# Shaping a helical minibinder against a cupin domain

This site on a cupin type-2 domain-containing protein poses a mixed chemical problem. Its strands display aromatic side chains, while the neighboring loops combine hydrophobic groups with charges and exposed backbone. A binder has to cover the nonpolar surface without stranding polar groups that would otherwise bond to water. Here a 74-residue minibinder meets the site mainly through its third and fourth helices. All structures are computed, and every verdict on binding is a prediction drawn from them, not a measurement.

Target sequence: MNNWLIQKKFQLPIEYTTVAADWKQRGYSCNSFTDPPGREWRDFIHPCDELVTVVDGQLQLIIQGQPWILEPGDEIFIPRGAIHTVKNIYTTTTYWFYGYCFD

Starting binder: MSEEEIKDFKELMERFKKNLDPKIVKNMTEEEKESQLSQAGSYIYAMIKAGLPRKKKERYVKESAELVNKYLSQ

The predicted pose of the binder on its target:
Amino acid sequence: MNNWLIQKKFQLPIEYTTVAADWKQRGYSCNSFTDPPGREWRDFIHPCDELVTVVDGQLQLIIQGQPWILEPGDEIFIPRGAIHTVKNIYTTTTYWFYGYCFD
Amino acid sequence: MSEEEIKDFKELMERFKKNLDPKIVKNMTEEEKESQLSQAGSYIYAMIKAGLPRKKKERYVKESAELVNKYLSQ
Repeated sequence: MNNWLIQKKFQLPIEYTTVAADWKQRGYSCNSFTDPPGREWRDFIHPCDELVTVVDGQLQLIIQGQPWILEPGDEIFIPRGAIHTVKNIYTTTTYWFYGYCFD
Repeated sequence: MSEEEIKDFKELMERFKKNLDPKIVKNMTEEEKESQLSQAGSYIYAMIKAGLPRKKKERYVKESAELVNKYLSQ
């Protein structure tokens, strides 16, 4: 059983500069994104490791068929080559960060 | 993004599309096409902002398209 989720990795309020600095130390980029309620991005796959953190709202990540729910401040690791789906399951806009590690 | 970065982004996006298998593309729904292009855009943007060398960005784009081809061919 894989546990890729770290609950409450970052304290509220979640700030870009805090997350970006942490991710940079670990070799990751950091970009922001927003999704309207119910937005789903199915079957993403890429050759680089990824981190995701929610700032406001709530995301469902399905990674290799295993579902995860991210609350503000949670961080999830998505391994390279892993098929994954991202969905905003909140009632309003979800604001979140994603980062990639390039070898 | 600067004018140089925008040009780089467009060129890498076209490279991603060219590396997709035509048989796979023919059978994709519009929703699937939009999703895969959005994913490609996000990591291409990240590579450009990270300042990766051109050859490395080209390699990642090719590998990404190959992963998509493999997954959707199942």

Every swap is in the binder, and each variant is compared with its parent, the best design up to that point.

## Tyr71→Asp

Tyr71, on helix 4, hydrogen-bonds to the target's Asp43 and lies against both it and Ile83. Swapping it for aspartate is predicted to weaken binding, so tyrosine stays. Only the Ile83 contact survives. The short side chain probably covers too little surface, and it may bring a negative charge uncomfortably near Asp43.

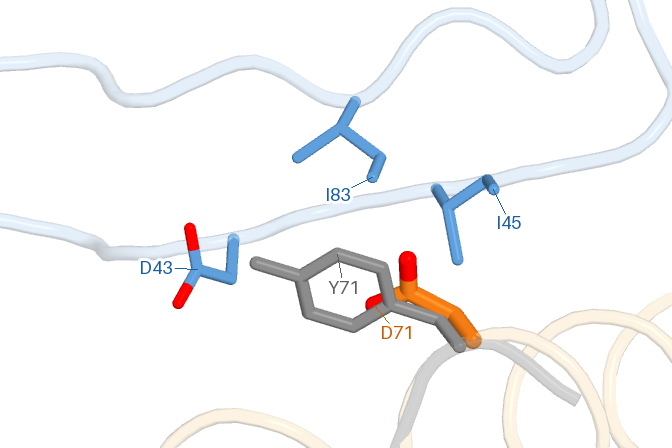
Tyr71→Asp, with the old side chain in gray, the new one in orange, and target residues Asp43, Ile45 and Ile83 in blue. These views use one predicted model apiece and draw its polar contacts as dashes; some don't hold up in repeat predictions, and the text doesn't count them.

## Lys56→Arg

Lys56, also on helix 4, rests against the target's terminal Asp103 and hydrogen-bonds to its backbone. With arginine the ranking is about the same, and the parent stands. Arg56 only grazes Phe102 and Asp103, suggesting that the lysine's particular hydrogen bond matters little.

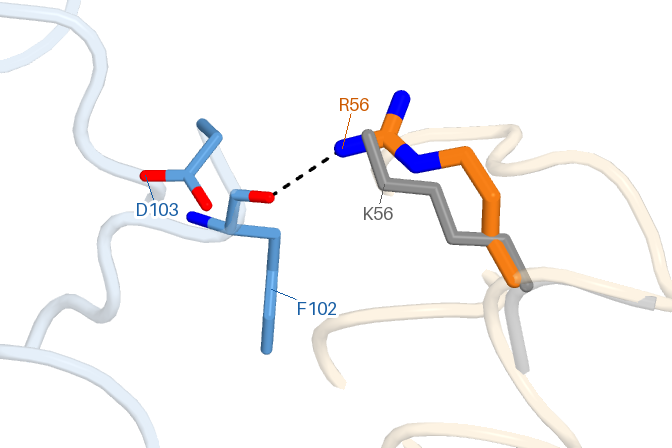
Lys56→Arg beside target residues Phe102 and Asp103.

## Ser64→Asn

Ser64 sits on helix 4 against the target's loop residue Pro47. The asparagine variant ranks better and becomes the parent. Asn64 reaches His46 as well as Pro47, although the binder's Gln39 stops resting against Ile45. The larger side chain plausibly fills space beside the loop that serine leaves empty.

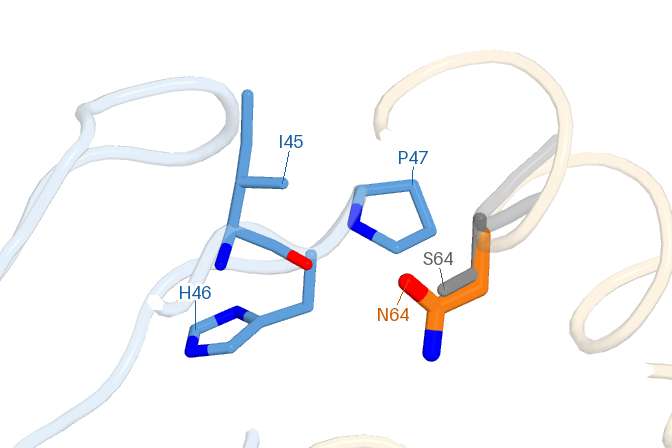
Ser64→Asn beside target residues Ile45, His46 and Pro47.

## Met47→Leu

The binder's Met47, on helix 3, leans against the target's Phe102. The predicted effect of leucine is negative, and methionine is retained. Leu47 still touches Phe102, so the contacts do not explain the loss. A flexible, unbranched chain may simply fit the ring better.

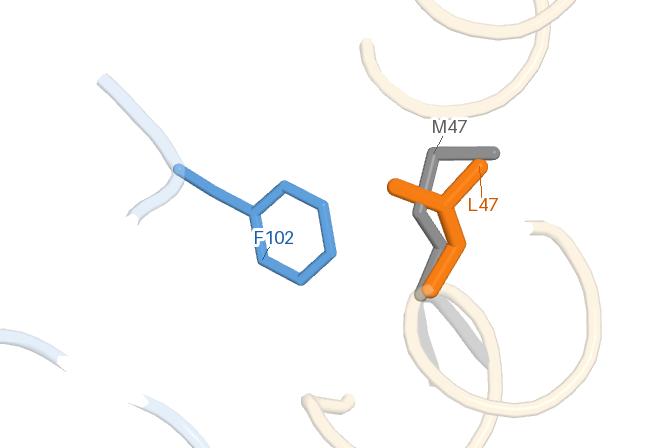
Met47→Leu next to the target's Phe102.

## Glu34→Arg

Glu34, on helix 3, just brushes the target's Trp41. Reversing its charge with arginine leaves predicted binding essentially unchanged, and the swap is dropped. Arg34 makes no consistent target contact, as might be expected at the rim of an interface.

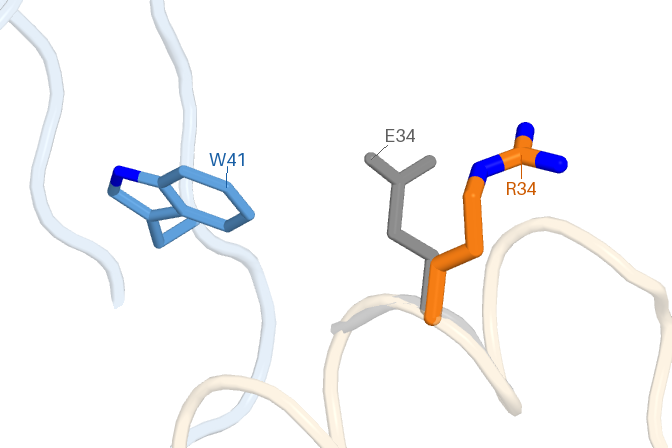
Glu34→Arg with the target's Trp41.

## Ser38→Val

One turn along helix 3, Ser38 also meets the target's Trp41. Valine is predicted to strengthen binding and is carried forward. It touches Phe33 and Phe44 in addition to Trp41, and a nonpolar side chain probably suits these rings better than a hydroxyl does.

Adjustments elsewhere may contribute. The binder's Gln39 regains its packing against Ile45, the backbone of its Ser42 hydrogen-bonds to Tyr98, and its Asn64 bonds to the Ile45 backbone.

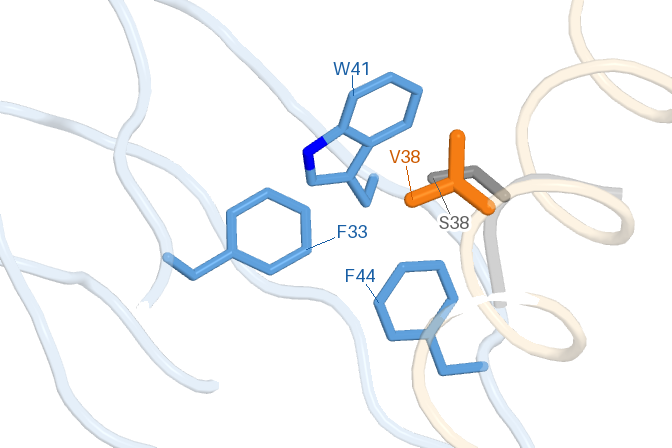
Ser38→Val with target residues Phe33, Trp41 and Phe44.

## Glu34→Tyr, Tyr43→Ile and Asn64→Ile

In this parent, Glu34 touches the target's Trp41, while Tyr43 on helix 3 spans Pro47, Cys48, Tyr100 and Phe102. Asn64 meets Pro47 and bonds to the Ile45 backbone. Together the swaps have a neutral predicted effect, and none is kept.

Tyr34 stays on Trp41, Ile43 contacts His46, Tyr100 and Phe102, and Ile64 keeps Pro47 without the hydrogen bond. Elsewhere, the binder's Ser42 bonds to Tyr100, Lys56 settles against Asp103, and Tyr60 reaches Pro47. However, its Ser35 loses a bond to the Arg42 backbone, and Val38 leaves Phe33 and Phe44. These gains and losses may cancel.

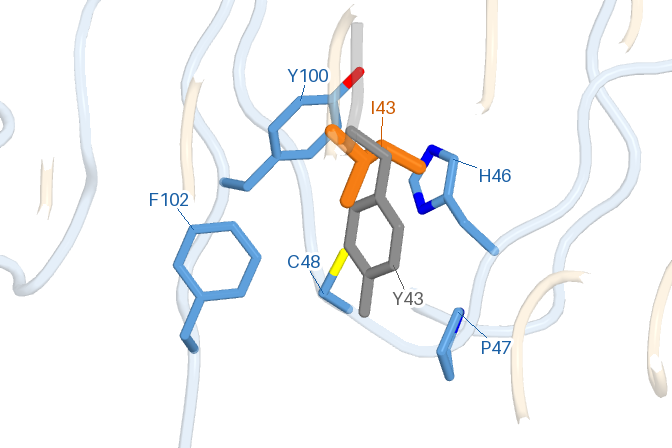
Tyr43→Ile with target residues His46, Pro47, Cys48, Tyr100 and Phe102.

## Ser42→Phe

The binder's Ser42, on helix 3, touches the target's Tyr98 and bonds to it through its own backbone. Phenylalanine ranks about level with serine, so the parent is unchanged. The ring reaches Phe33, Phe44, Trp96 and Tyr98, but the backbone bond disappears. So do Val38's contact with Phe33, binder Ala50's contact with Phe102 and Asn64's bond to Ile45. The added aromatic packing seems to be offset by these losses.

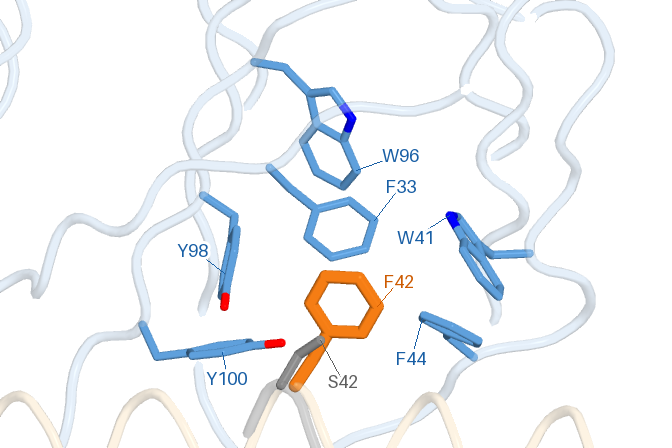
Ser42→Phe among target residues Phe33, Trp41, Phe44, Trp96, Tyr98 and Tyr100.

## Asn64→Asp

Asn64 lies against the target's Pro47 and hydrogen-bonds to the Ile45 backbone. Aspartate makes no appreciable difference to the prediction and is not adopted. It keeps the Pro47 contact and loses the bond, which supports the idea that asparagine's advantage over serine comes from size.

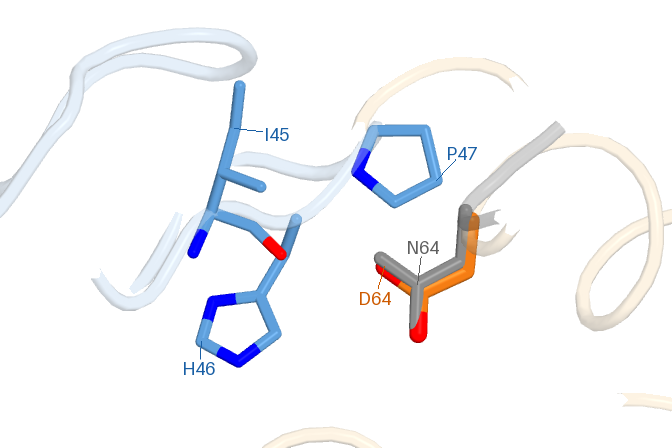
Asn64→Asp beside target residues Ile45, His46 and Pro47.

## Gln39→Asn

Gln39 extends from helix 3 onto the target's Phe44 and Ile45. Shortened to asparagine, it ranks much the same, and the parent holds. Asn39 touches Phe44 and His46, bonds to the Ile45 backbone, and bonds to His46 through both side chain and backbone. The new bonds may only repay the cost of taking these polar groups out of water.

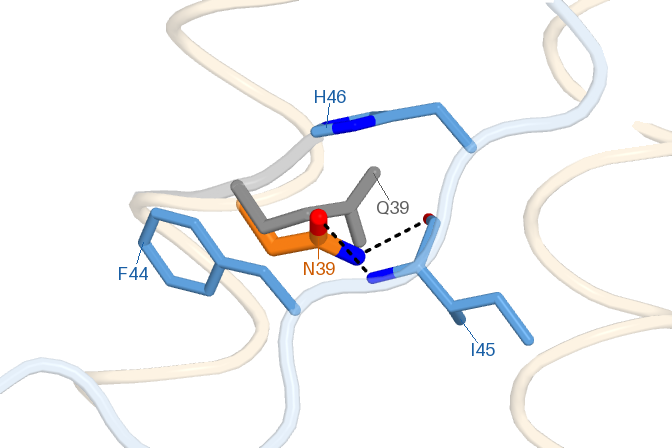
Gln39→Asn with target residues Phe44, Ile45 and His46.

## Glu34→Ser

Glu34 rests on the target's Trp41 in this parent. Trimming it to serine has little predicted effect, so glutamate remains. Ser34 scarcely reaches the ring, and the binder's Glu31 now sits near the target's like-charged Glu40. As with arginine, the result suggests that position 34 contributes little.

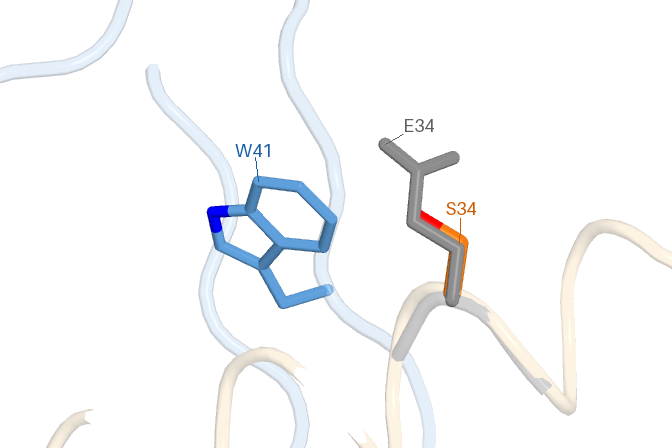
Glu34→Ser with the target's Trp41.

## Gln39→Ser, Ser42→Phe and Tyr43→Leu

These positions cluster on helix 3. Gln39 touches the target's Phe44 and Ile45, Ser42 engages Tyr98, and Tyr43 covers Pro47, Cys48, Tyr100 and Phe102. The combined predicted effect is positive, and all three swaps enter the parent.

Ser39 keeps Phe44 and bonds to His46 through side chain and backbone. Phe42 lies among Phe33, Phe44, Trp96 and Tyr98, while Leu43 retains Pro47 and Tyr100. The binder's Tyr60 gains Pro47 and Cys48, though its Val38 loses Phe33 and its Ala46 loses Phe102.

Since Ser42→Phe alone is neutral, smaller neighbors may let the ring settle more comfortably. Neither of the other swaps is tested alone, so the credit belongs to the set.

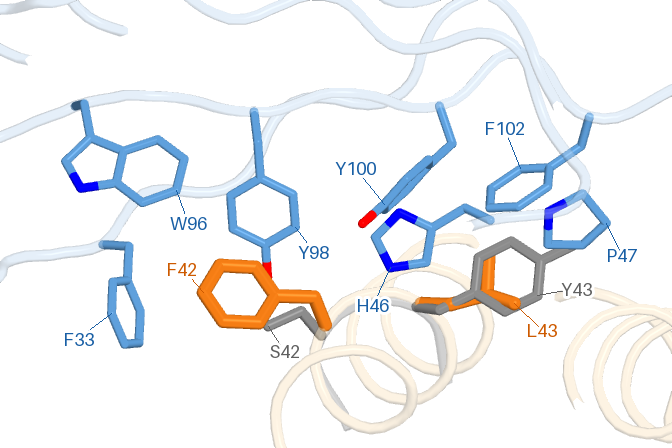
Tyr43→Leu and Ser42→Phe with target residues Phe33, His46, Pro47, Trp96, Tyr98, Tyr100 and Phe102.

## Leu52→Ile

Leu52, in the loop between helices 3 and 4, touches the target's Phe102. Isoleucine ranks neither better nor worse and is set aside. The contact persists, suggesting that either branching pattern supplies the hydrophobic surface used here.

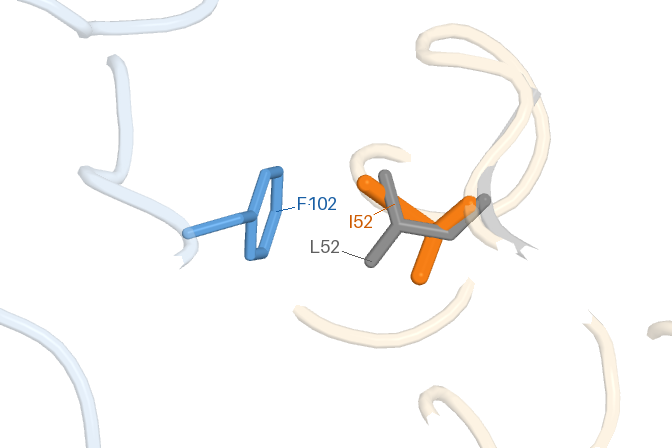
Leu52→Ile next to the target's Phe102.

## Phe42→Gln, Leu67→Phe and Tyr71→Arg

Phe42 occupies the target's aromatic patch. On helix 4, Leu67 lies along Ile45, His46 and Pro47, while Tyr71 bonds to Asp43 and touches Ile83. Predicted binding holds steady with the three swaps, and the parent stays.

Gln42 keeps Phe33 and Tyr98 and restores the backbone bond to Tyr98, while Val38 regains Phe33. Phe67 trades His46 for the target's Arg80 and Gly81. Arg71 lies against Ile45 and Ile83 without pairing with Asp43. The new contacts may compensate for those lost, but the individual effects cannot be separated.

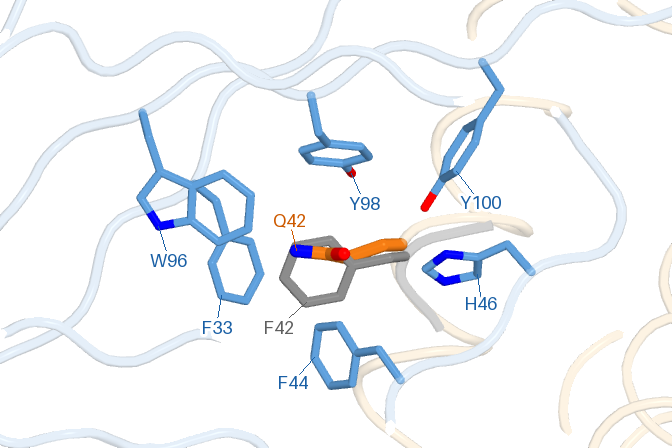
Phe42→Gln among target residues Phe33, Phe44, His46, Trp96, Tyr98 and Tyr100.

## Val38→Met

Val38 now sits against the target's Trp41 and Phe44. The methionine variant roughly ties with the parent, which keeps valine. Met38 touches the same rings, so nonpolar character appears to matter more here than exact shape.

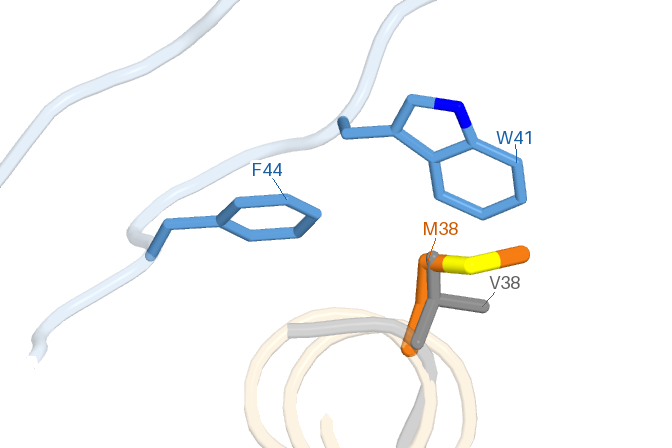
Val38→Met with target residues Trp41 and Phe44.

## Ala46→Ser, Ala50→Lys and Tyr60→Leu

On helix 3, Ala46 touches the target's Tyr100 and Ala50 touches Phe102. Tyr60, on helix 4, covers Pro47, Cys48 and Phe102 and bonds to the Asp103 backbone. The ranking hardly moves, and these swaps are not carried forward.

Ser46 adds hydrogen bonds to the target's Ser29 and Asn31, Lys50 stays on Phe102, and Leu60 keeps only Cys48 and Phe102. The binder's Lys56 moves onto Phe102, bonding to that backbone instead of Asp103's. The new polar contacts may balance what tyrosine provided.

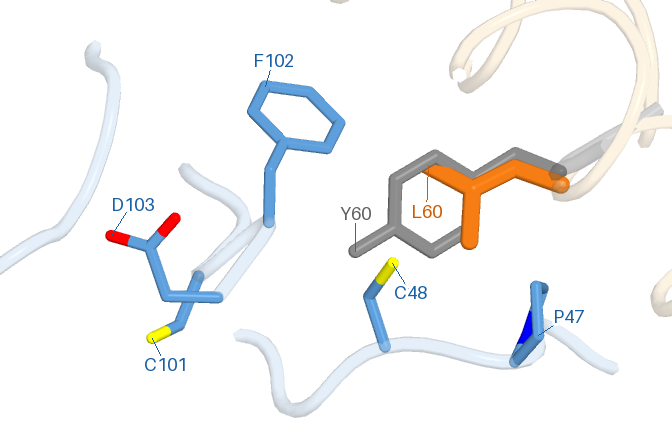
Tyr60→Leu with target residues Pro47, Cys48, Cys101, Phe102 and Asp103.

## The design with Ser38→Val, Gln39→Ser, Ser42→Phe, Tyr43→Leu and Ser64→Asn

The best design overall carries these five swaps. It ranks far better than the start, and its interface is modeled with confidence.

Final binder: MSEEEIKDFKELMERFKKNLDPKIVKNMTEEEKESQLVSAGFLIYAMIKAGLPRKKKERYVKENAELVNKYLSQ

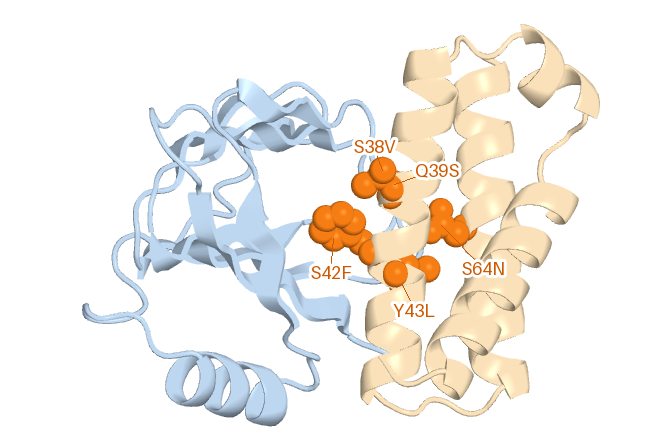
The final complex, with the target in pale blue, the binder in pale orange, and side chains that differ from the start as orange spheres.

## What this target wants from a binder

The predictions favor a largely nonpolar face on helix 3 over the target's aromatic patch. Binder position 38 takes valine or methionine, and Phe42 is favored in company with the smaller Ser39 and Leu43. The binder's Ser35 and Gln36 bond to the backbone of the target's Arg42 and Asp43, though neither is varied.

Along the target's loop from Ile45 to Pro47, the models favor something larger than serine at binder position 64, with asparagine and aspartate ranking alike. Tyr60 and Leu67 supply hydrophobic bulk on either side, and Tyr71 extends to the target's Asp43 and Ile83. Around the target's Phe102, methionine is preferred at binder position 47, while position 52 accepts leucine or isoleucine.

The predictions argue against aspartate at 71, leucine at 47, and serine at 38 or 64. The swaps tried at 34 and 56 offer little. Extra hydrogen bonds alone do not reliably improve the ranking, and the favored designs appear instead to be those whose neighboring side chains fit the surface together.